# Side-chain changes in a minibinder against phosphoglycerate mutase

The target is phosphoglycerate mutase from Alphaproteobacteria.

Target sequence: MPKLLLIRHCQSTGTHPDAPLSEAGAKAAEALITRLRDLAPDAVYSSPYARAHATVRPFAISAGLSVGLDDRLRERVLSDRDLENRLDHVRRSFAEPDYRAPGGESLNETMQRAIAALTDIAAAGHWLPAVSSHRNLIASVLRSMDTAFGFEQWLDLRTPDLFEVELDAGRPIRFVRLDALRGPAAKLYAR

Starting minibinder: MEKFTEEEIELILELAYDHFRGFNVDEKTAKKALKQIREVLTDDRLDDKSKEQIRKGLFDGNPEAILYYIGQFLKNNGFEPKILQ

Folding the sequences together gives this model.
Amino acid sequence: MPKLLLIRHCQSTGTHPDAPLSEAGAKAAEALITRLRDLAPDAVYSSPYARAHATVRPFAISAGLSVGLDDRLRERVLSDRDLENRLDHVRRSFAEPDYRAPGGESLNETMQRAIAALTDIAAAGHWLPAVSSHRNLIASVLRSMDTAFGFEQWLDLRTPDLFEVELDAGRPIRFVRLDALRGPAAKLYAR
Amino acid sequence: MEKFTEEEIELILELAYDHFRGFNVDEKTAKKALKQIREVLTDDRLDDKSKEQIRKGLFDGNPEAILYYIGQFLKNNGFEPKILQ
């Protein structure tokens, strides 16, 4: 059965499509080279947003792979305006997946374009494609396989975060969360 | 559950400050927010579930999760700080 890696981008400096990785995010993207090399993906795809592309570009260069950009992997547009209490709108989306804030996408709309992209990528004849995307998009796909995936799970997604997703008959059916890169506090808890 | 150590507090404040810089929060607002964060982390009323979630966020390097639970404590005590975006 086809599998792919689904990756949430490393820490960024903002939410604008052109916002780059932070200094910490860029270091994490470099550290991701070894982690991805161990998994040995043979293709790389990304959202066109700078932060998602920059997350996988170091690995892609080291492996001699190009990065395929797919607009369907871009982050959920929550709204076309600044929202008060942004997290309340996100929480509501998990209770009401068809909910749209003004000018925005619903969680279900994001899921539909995400699954279409992942299905096409999985069908392209790769052994293991790696796919770089965003928090809401990834949560929408994981929720399609596990309805218990809600707001707290969305909040707890890491930067970066890595999932192995299995597809069957053109649909995601199962996922496993892979070990993360260690955070700055790991030394406090290693004792 | 144990109180946060000074080492934990300093790392939390560093993560929060880096997060605020990433969203262009002005220095004065960031400084006020860091003071509030420290006050929450040392408040005896902070429950064990919140401490557990904040420690998980610290271990994961996840300032938004940390700030969410700090914000919930402040809301329950009559404040709604704008510490996430």
């Amino acid at each position: 059965m086809p599998k792919l890696l689904l990756i949430r981008h490393c820490q960024s400096t903002g939410t604008h499509p052109d916002a780059p990785l932070s200094e910490a995010g860029a270091k994490a993207a470099e550290a991701l080279i070894t982690r991805l090399r161990d998994l040995a993906p043979d293709a790389v795809y990304s959202s066109p947003y700078a932060r998602a592309h920059a997350t996988v570009r170091p690995f892609a260069i080291s492996a001699g792979l190009s990065v395929g950009l797919d607009d369907r992997l871009r982050e959920r547009v929550l709204s076309d305006r600044d929202l008060e209490n942004r997290l309340d709108h996100v929480r509501r989306s998990f209770a009401e997946p068809d909910y749209r804030a003004p000018g925005g996408e619903s969680l279900n709309e994001t899921m539909q374009r995400a699954i279409a992209a992942l299905t096409d990528i999985a069908a392209a004849g790769h052994w293991l494609p790696a796919v770089s995307s965003h928090r809401n998009l990834i949560a929408s796909v994981l929720r399609s396989m596990d309805t218990a995936f809600g707001f707290e799970q969305w909040l707890d997604l890491r930067t970066p975060d890595l999932f192995e997703v299995e597809l069957d008959a053109g649909r995601p059916i199962r996922f496993v969360r892979l070990d993360a890169l260690r955070g700055p506090a790991a030394k406090l808890y290693a004792r | 559950m144990e109180k946060f150590t000074e080492e934990e507090i300093e790392l939390i404040l560093e993560l929060a400050y880096d997060h605020f810089r990433g969203f262009n929060v002005d220095e004065k607002t960031a400084k006020k927010a860091l003071k509030q964060i420290r006050e929450v982390l040392t408040d005896d009323r902070l429950d064990d579930k919140s401490k557990e979630q904040i420690r998980k966020g610290l271990f994961d390097g996840n300032p938004e999760a940390i700030l969410y639970y700090i914000g919930q404590f402040l809301k329950n005590n009559g404040f709604e700080p704008k510490i996430l975006q």

All structures and binding effects here are computed, and none is measured experimentally.

## 1. Position 22

Owing to the substitution of glycine 22 to leucine, the predicted complex strengthens greatly. Gly22, in the binder's first helix, only grazes the target's Thr13 and Gly14. Leucine reaches out to pack against target loop residues Gln11 and Thr13, probably burying surface that glycine leaves open. The gain comes despite a lost salt bridge between binder Lys56 and target Asp156. This design becomes the running best.

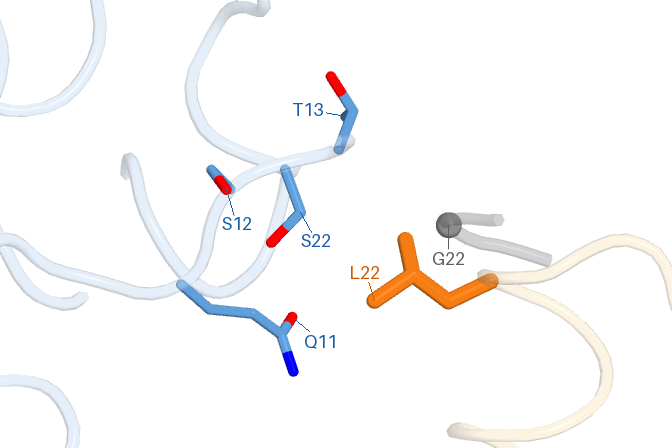
Glycine 22 to leucine near target Gln11, Ser12, Thr13 and Ser22, with the old side chain gray, the new one orange and target residues blue. These views use one predicted model apiece and draw its polar contacts as dashes; the text goes by what most predictions agree on, which may be fewer bonds.

## 2. Position 59

Under phenylalanine 59 to methionine, the predicted affinity hardly moves. From the binder's third helix, Phe59 packs against target Ala186 and Tyr189. Methionine keeps only Tyr189, so neither the ring nor the Ala186 contact seems essential. The running best is unchanged.

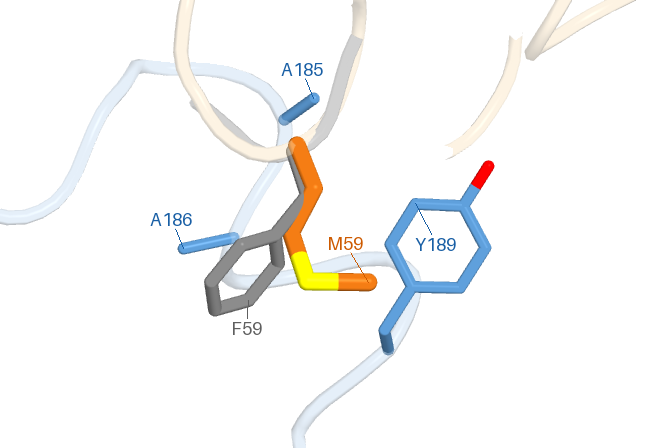
Phenylalanine 59 to methionine beside target Ala185, Ala186 and Tyr189.

## 3. Position 72

Computed for glutamine 72 to glutamate: essentially unaltered binding. Neither side chain makes a lasting target contact from this spot in the fourth helix, so the added charge finds no steady partner. Gln72 stays.

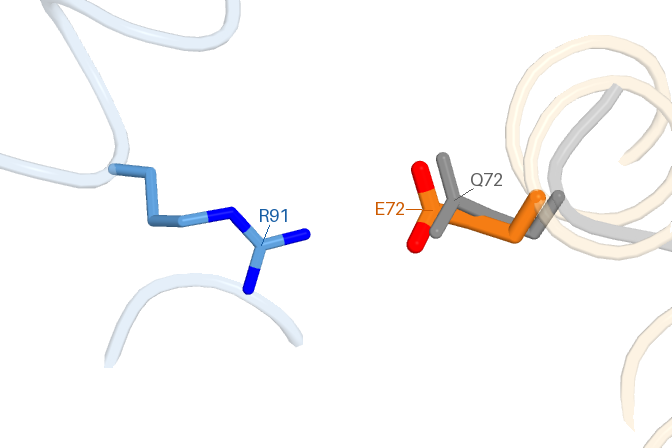
Glutamine 72 to glutamate, shown with target Arg91.

## 4. Positions 55, 58, 62 and 65

Owing to arginine 55 to phenylalanine, leucine 58 to tyrosine, asparagine 62 to tryptophan and alanine 65 to valine, the modelled complex weakens sharply. In the running best, the third helix's Arg55 and Leu58 pack on target Tyr189, with Leu58 also touching Ala185. The binder's loop residue Asn62 hydrogen-bonds to the backbone of target Leu155, while Ala65 in the fourth helix rests against that leucine.

The variant has no reliable placement on the target. Crowding by bulkier side chains is plausible, but no single substitution can be blamed, and all are dropped.

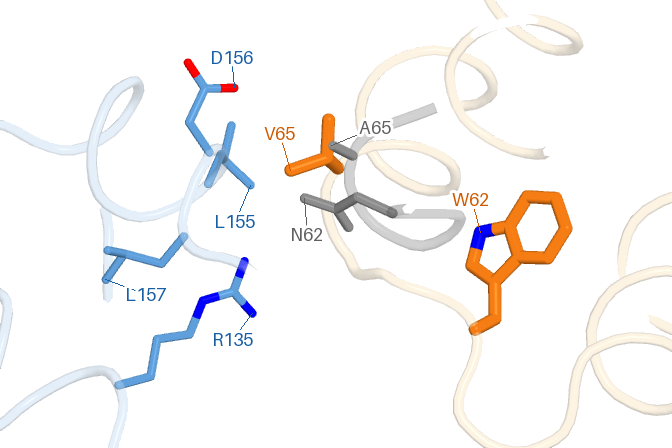
Alanine 65 to valine and asparagine 62 to tryptophan, with target Arg135, Leu155, Asp156 and Leu157.

## 5. Position 21

Under arginine 21 to lysine, the computed affinity stays about level. This first-helix position keeps its positive charge and has no stable target contact either way. The running best retains arginine.

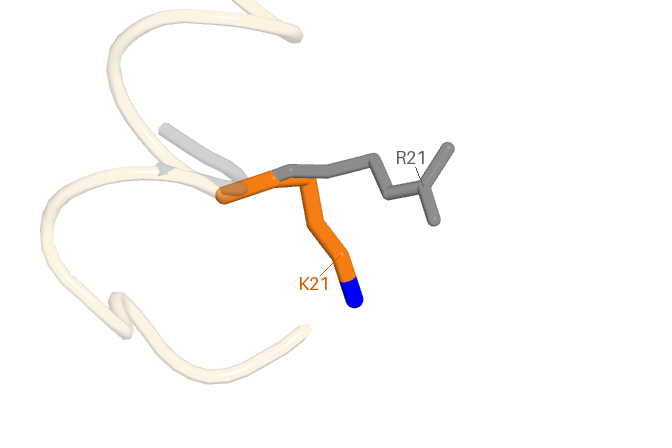
Arginine 21 to lysine, with no target residue near enough to draw.

## 6. Position 59

Computed for phenylalanine 59 to tyrosine: much the same binding. Tyrosine holds on to target Tyr189 but loses Ala186. Elsewhere, binder Leu15 meets target Pro184, and binder Asn62 gains a hydrogen bond to the backbone of target Leu157. These bring no net benefit, so Phe59 stays.

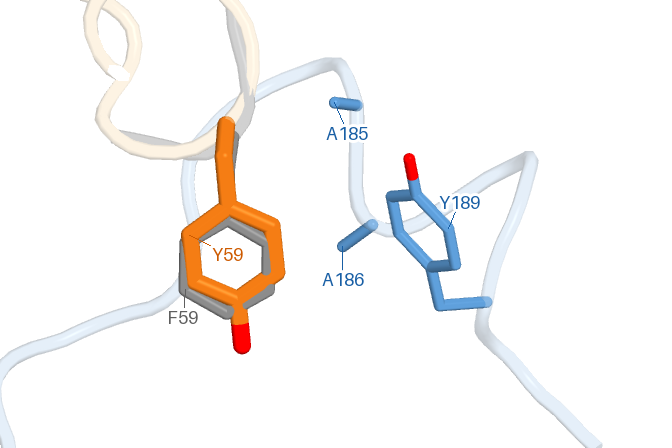
Phenylalanine 59 to tyrosine beside target Ala185, Ala186 and Tyr189.

## 7. Position 69

Owing to tyrosine 69 to methionine, the predicted complex is far weaker. Tyr69, in the fourth helix, packs on target Leu155, whereas methionine finds no consistent contact. A broad, rigid ring probably covers this leucine better than a flexible chain does.

Binder Leu11 also loses target Ala185. Target Arg158 gains a salt bridge with binder Asp60, but now sits near the like charge of binder Lys56. Tyr69 is kept.

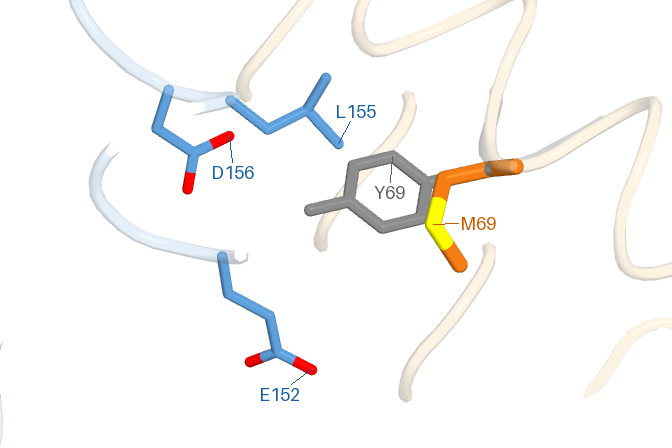
Tyrosine 69 to methionine near target Glu152, Leu155 and Asp156.

## 8. Positions 7, 55, 56 and 69

Under glutamate 7 to histidine, arginine 55 to asparagine, lysine 56 to asparagine and tyrosine 69 to glutamine, the predicted affinity falls steeply. Beforehand, binder Glu7 (first helix), Arg55 and Tyr69 pack on target Leu188, Tyr189 and Leu155, respectively. Binder Lys56 lies near the similarly charged target Arg177.

Afterward, the binder cannot be positioned with confidence. Losing the Tyr69 ring may contribute, as design 7 suggests, but the effects cannot be separated. The running best stands.

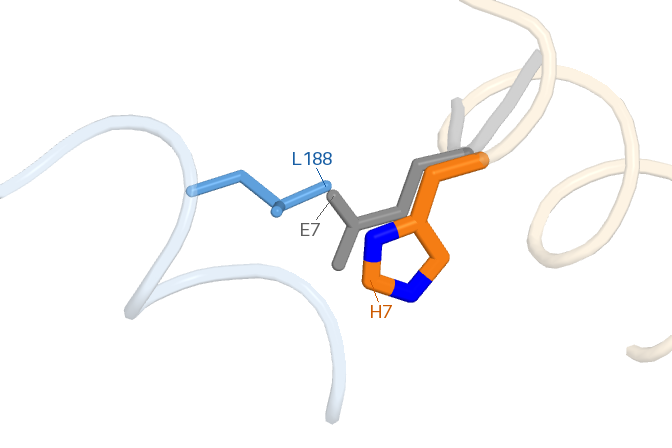
Glutamate 7 to histidine by target Leu188, with the variant laid onto the earlier design's pose.

## 9. Positions 55, 60, 64 and 65

Computed for arginine 55 to glutamine, aspartate 60 to tyrosine, glutamate 64 to aspartate and alanine 65 to isoleucine: much weaker binding. Binder positions 55 and 60 still pack on target Tyr189 and Arg158, respectively. In the fourth helix, however, Glu64 bridges target Arg86 and Arg135, and the shorter aspartate reaches only Arg135.

Ile65 touches target Asp156 as well as Leu155, while binder Tyr69 loses Leu155. Binder Lys56 trades its proximity to target Arg177 for a salt bridge with Asp156, and binder Phe59 picks up target Arg182. The lost bridge and ring contact may outweigh these gains, though neither is tested alone here. Nothing carries forward.

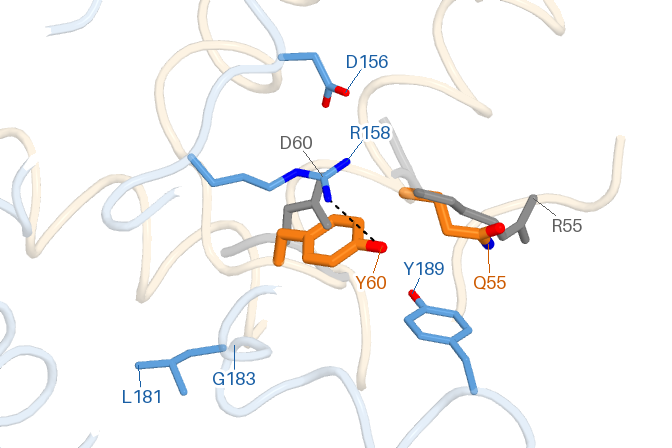
Aspartate 60 to tyrosine and arginine 55 to glutamine, with target Asp156, Arg158, Leu181, Gly183 and Tyr189.

## 10. Position 36

Owing to glutamine 36 to glutamate, the binder gains a negative charge, but the modelled complex holds much as before. This second-helix position makes no persistent target contact with either residue. Gln36 remains.

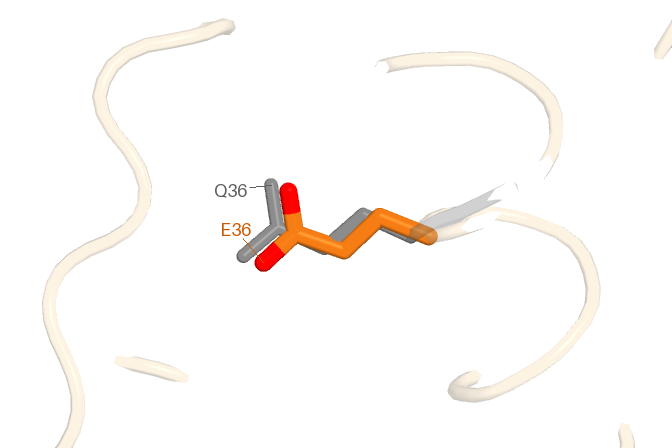
Glutamine 36 to glutamate, with no target residue in drawing range.

## 11. Position 59

Under phenylalanine 59 to leucine, the expected affinity barely shifts. Leucine preserves the packing on target Ala186 and Tyr189. Together with methionine and tyrosine, it suggests that this site accepts various sizeable, largely hydrophobic side chains. The running best keeps Phe59.

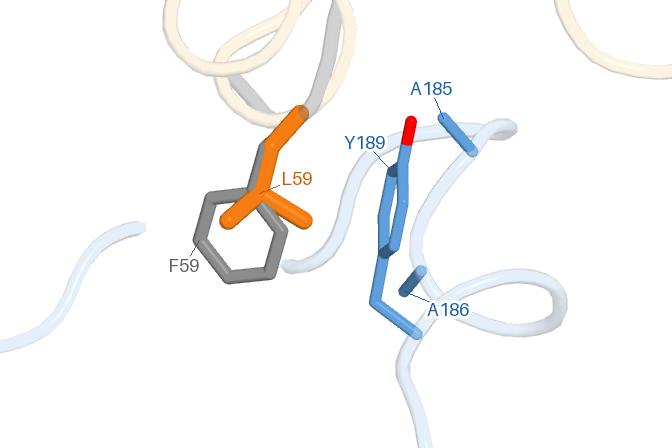
Phenylalanine 59 to leucine beside target Ala185, Ala186 and Tyr189.

## 12. Position 65

Computed for alanine 65 to threonine: far weaker binding. Threonine still packs on target Leu155 and adds a hydrogen bond to its backbone, and binder Lys56 regains its bridge to target Asp156. Yet binder Tyr69 loses Leu155, just as in the design containing Ile65.

A branched side chain here probably keeps the helix from settling closely, which would also fit the design containing Val65. An extra hydrogen bond need not repay disturbed packing. Ala65 is retained.

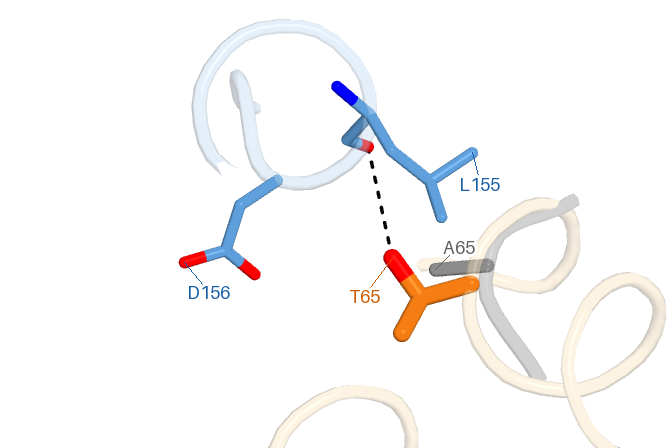
Alanine 65 to threonine next to target Leu155 and Asp156.

## 13. Position 8

Owing to glutamate 8 to arginine, the computed complex weakens substantially. Glu8, in the first helix, both packs against and hydrogen-bonds to target Tyr189. Arginine does neither, and nearby binder residues Glu7 and Leu11 lose target Leu188 and Ala185, respectively.

Binder Asp60 and Lys56 rearrange around target Arg158 as in design 7. Glutamate, a good hydrogen-bond acceptor, appears to anchor this end of the helix, and it stays.

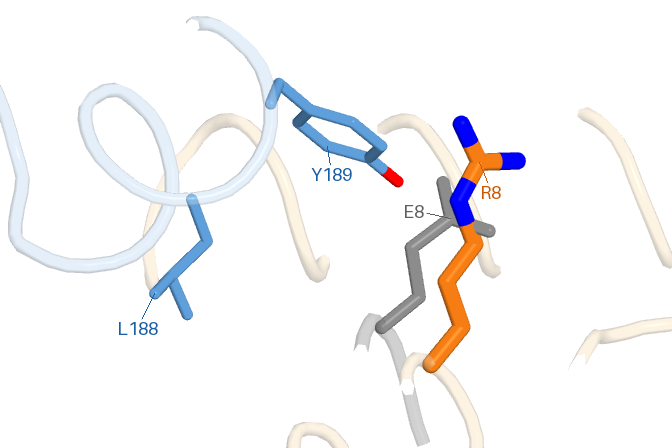
Glutamate 8 to arginine near target Leu188 and Tyr189.

## 14. Positions 21, 53, 59 and 63

Under arginine 21 to lysine, glutamine 53 to lysine, phenylalanine 59 to methionine and proline 63 to alanine, the predicted affinity moves clearly upward. Gln53, in the third helix, only brushes target Glu152, whereas lysine forms a salt bridge with it. Binder Tyr69 now packs on Glu152 too.

Met59 keeps target Tyr189 and gives up Ala186, while binder positions 21 and 63 have no steady target contact before or after. Lys21 and Met59 each make little difference alone, so the new bridge is an appealing explanation, but an effect of Ala63 on the fourth helix cannot be excluded. All four substitutions enter the running best.

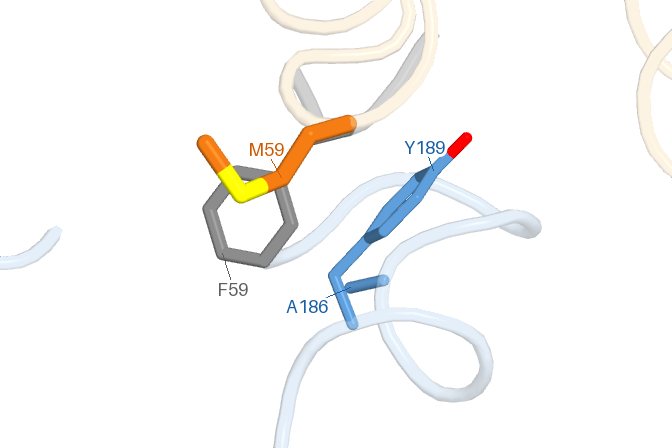
Phenylalanine 59 to methionine beside target Ala186 and Tyr189.

## 15. Position 42

Computed for threonine 42 to lysine: about equal binding. Neither residue engages the target steadily from this place in the second helix, which probably explains the indifference. Thr42 stays.

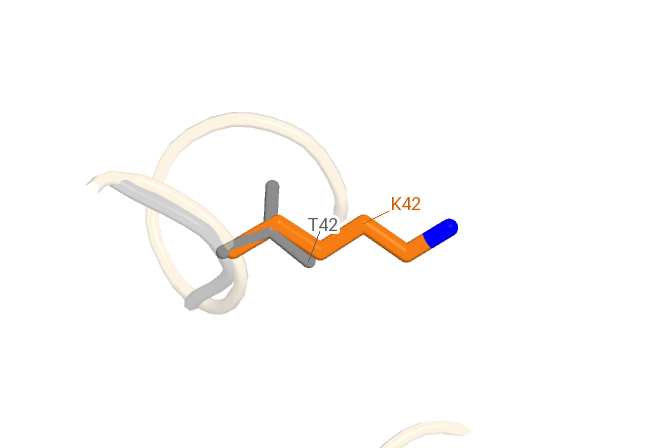
Threonine 42 to lysine, with no target residue close enough to show.

## 16. Positions 8, 56, 60 and 68

Owing to glutamate 8 to lysine, lysine 56 to leucine, aspartate 60 to glutamine and tyrosine 68 to valine, the predicted complex weakens greatly. From the fourth helix, Tyr68 packs on target Leu87, Arg91, Phe151 and Leu155 and hydrogen-bonds to Arg91. The small valine keeps only Leu155. Binder Lys8 loses target Tyr189, as arginine does.

Binder Leu56 removes the like-charge pairing with target Arg177, and binder Gln60 still packs on target Arg158. The binder shifts, gaining a hydrogen bond from its Tyr69 to target Asp156, while its Glu7 and Leu11 lose their hold on the target's Ala185–Leu188 stretch. Positions 8 and 68 are the likeliest causes, though neither is isolated here. The running best is unchanged.

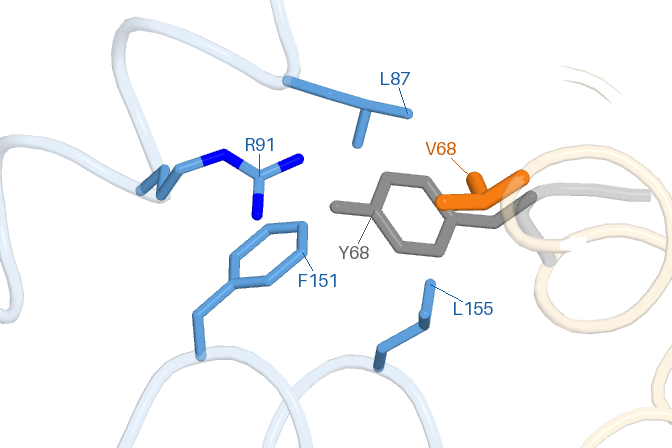
Tyrosine 68 to valine among target Leu87, Arg91, Phe151 and Leu155.

## What the target wants from a binder

The best overall is design 14, which carries Lys21, Leu22, Lys53, Met59 and Ala63. It has a confidently modelled interface and is predicted to bind far better than the start.

Final sequence: MEKFTEEEIELILELAYDHFKLFNVDEKTAKKALKQIREVLTDDRLDDKSKEKIRKGLMDGNAEAILYYIGQFLKNNGFEPKILQ

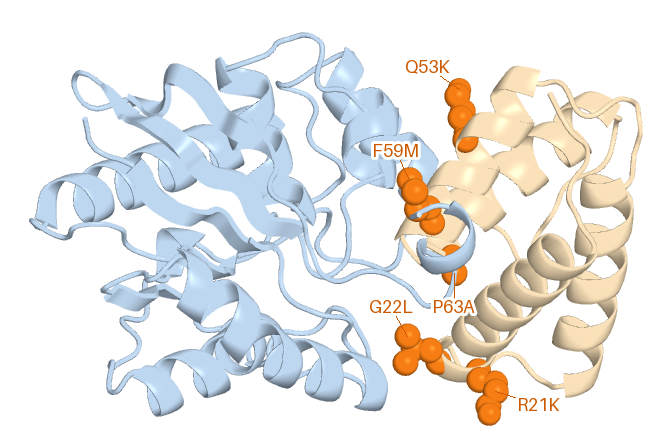
The whole final complex, with the target pale blue, the binder pale orange and side chains that differ from the start as orange spheres.

The predictions favor a hydrophobic side chain such as leucine at binder position 22, against the target's Gln11–Thr13 loop. Around target Leu155, they favor a small Ala65 and a ring at 69. The best design also keeps Tyr68's broad packing and Asn62's backbone hydrogen bond there, although these are only changed in groups.

At target Tyr189, the predictions favor Glu8, supported by packing from binder Glu7, Leu11, Arg55 and Leu58 along that target helix. Binder position 59 accepts any of the sizeable hydrophobic side chains tried. With less certainty, they favor complementary charges with enough reach: binder Lys53 for target Glu152, and binder Glu64 for target Arg86 and Arg135.

The substitutions at binder positions 21, 36, 42 and 72 make little predicted difference. The changes to avoid are a positive charge at 8, branching at 65, loss of the ring at 69 and, probably, shrinking Tyr68 or Glu64.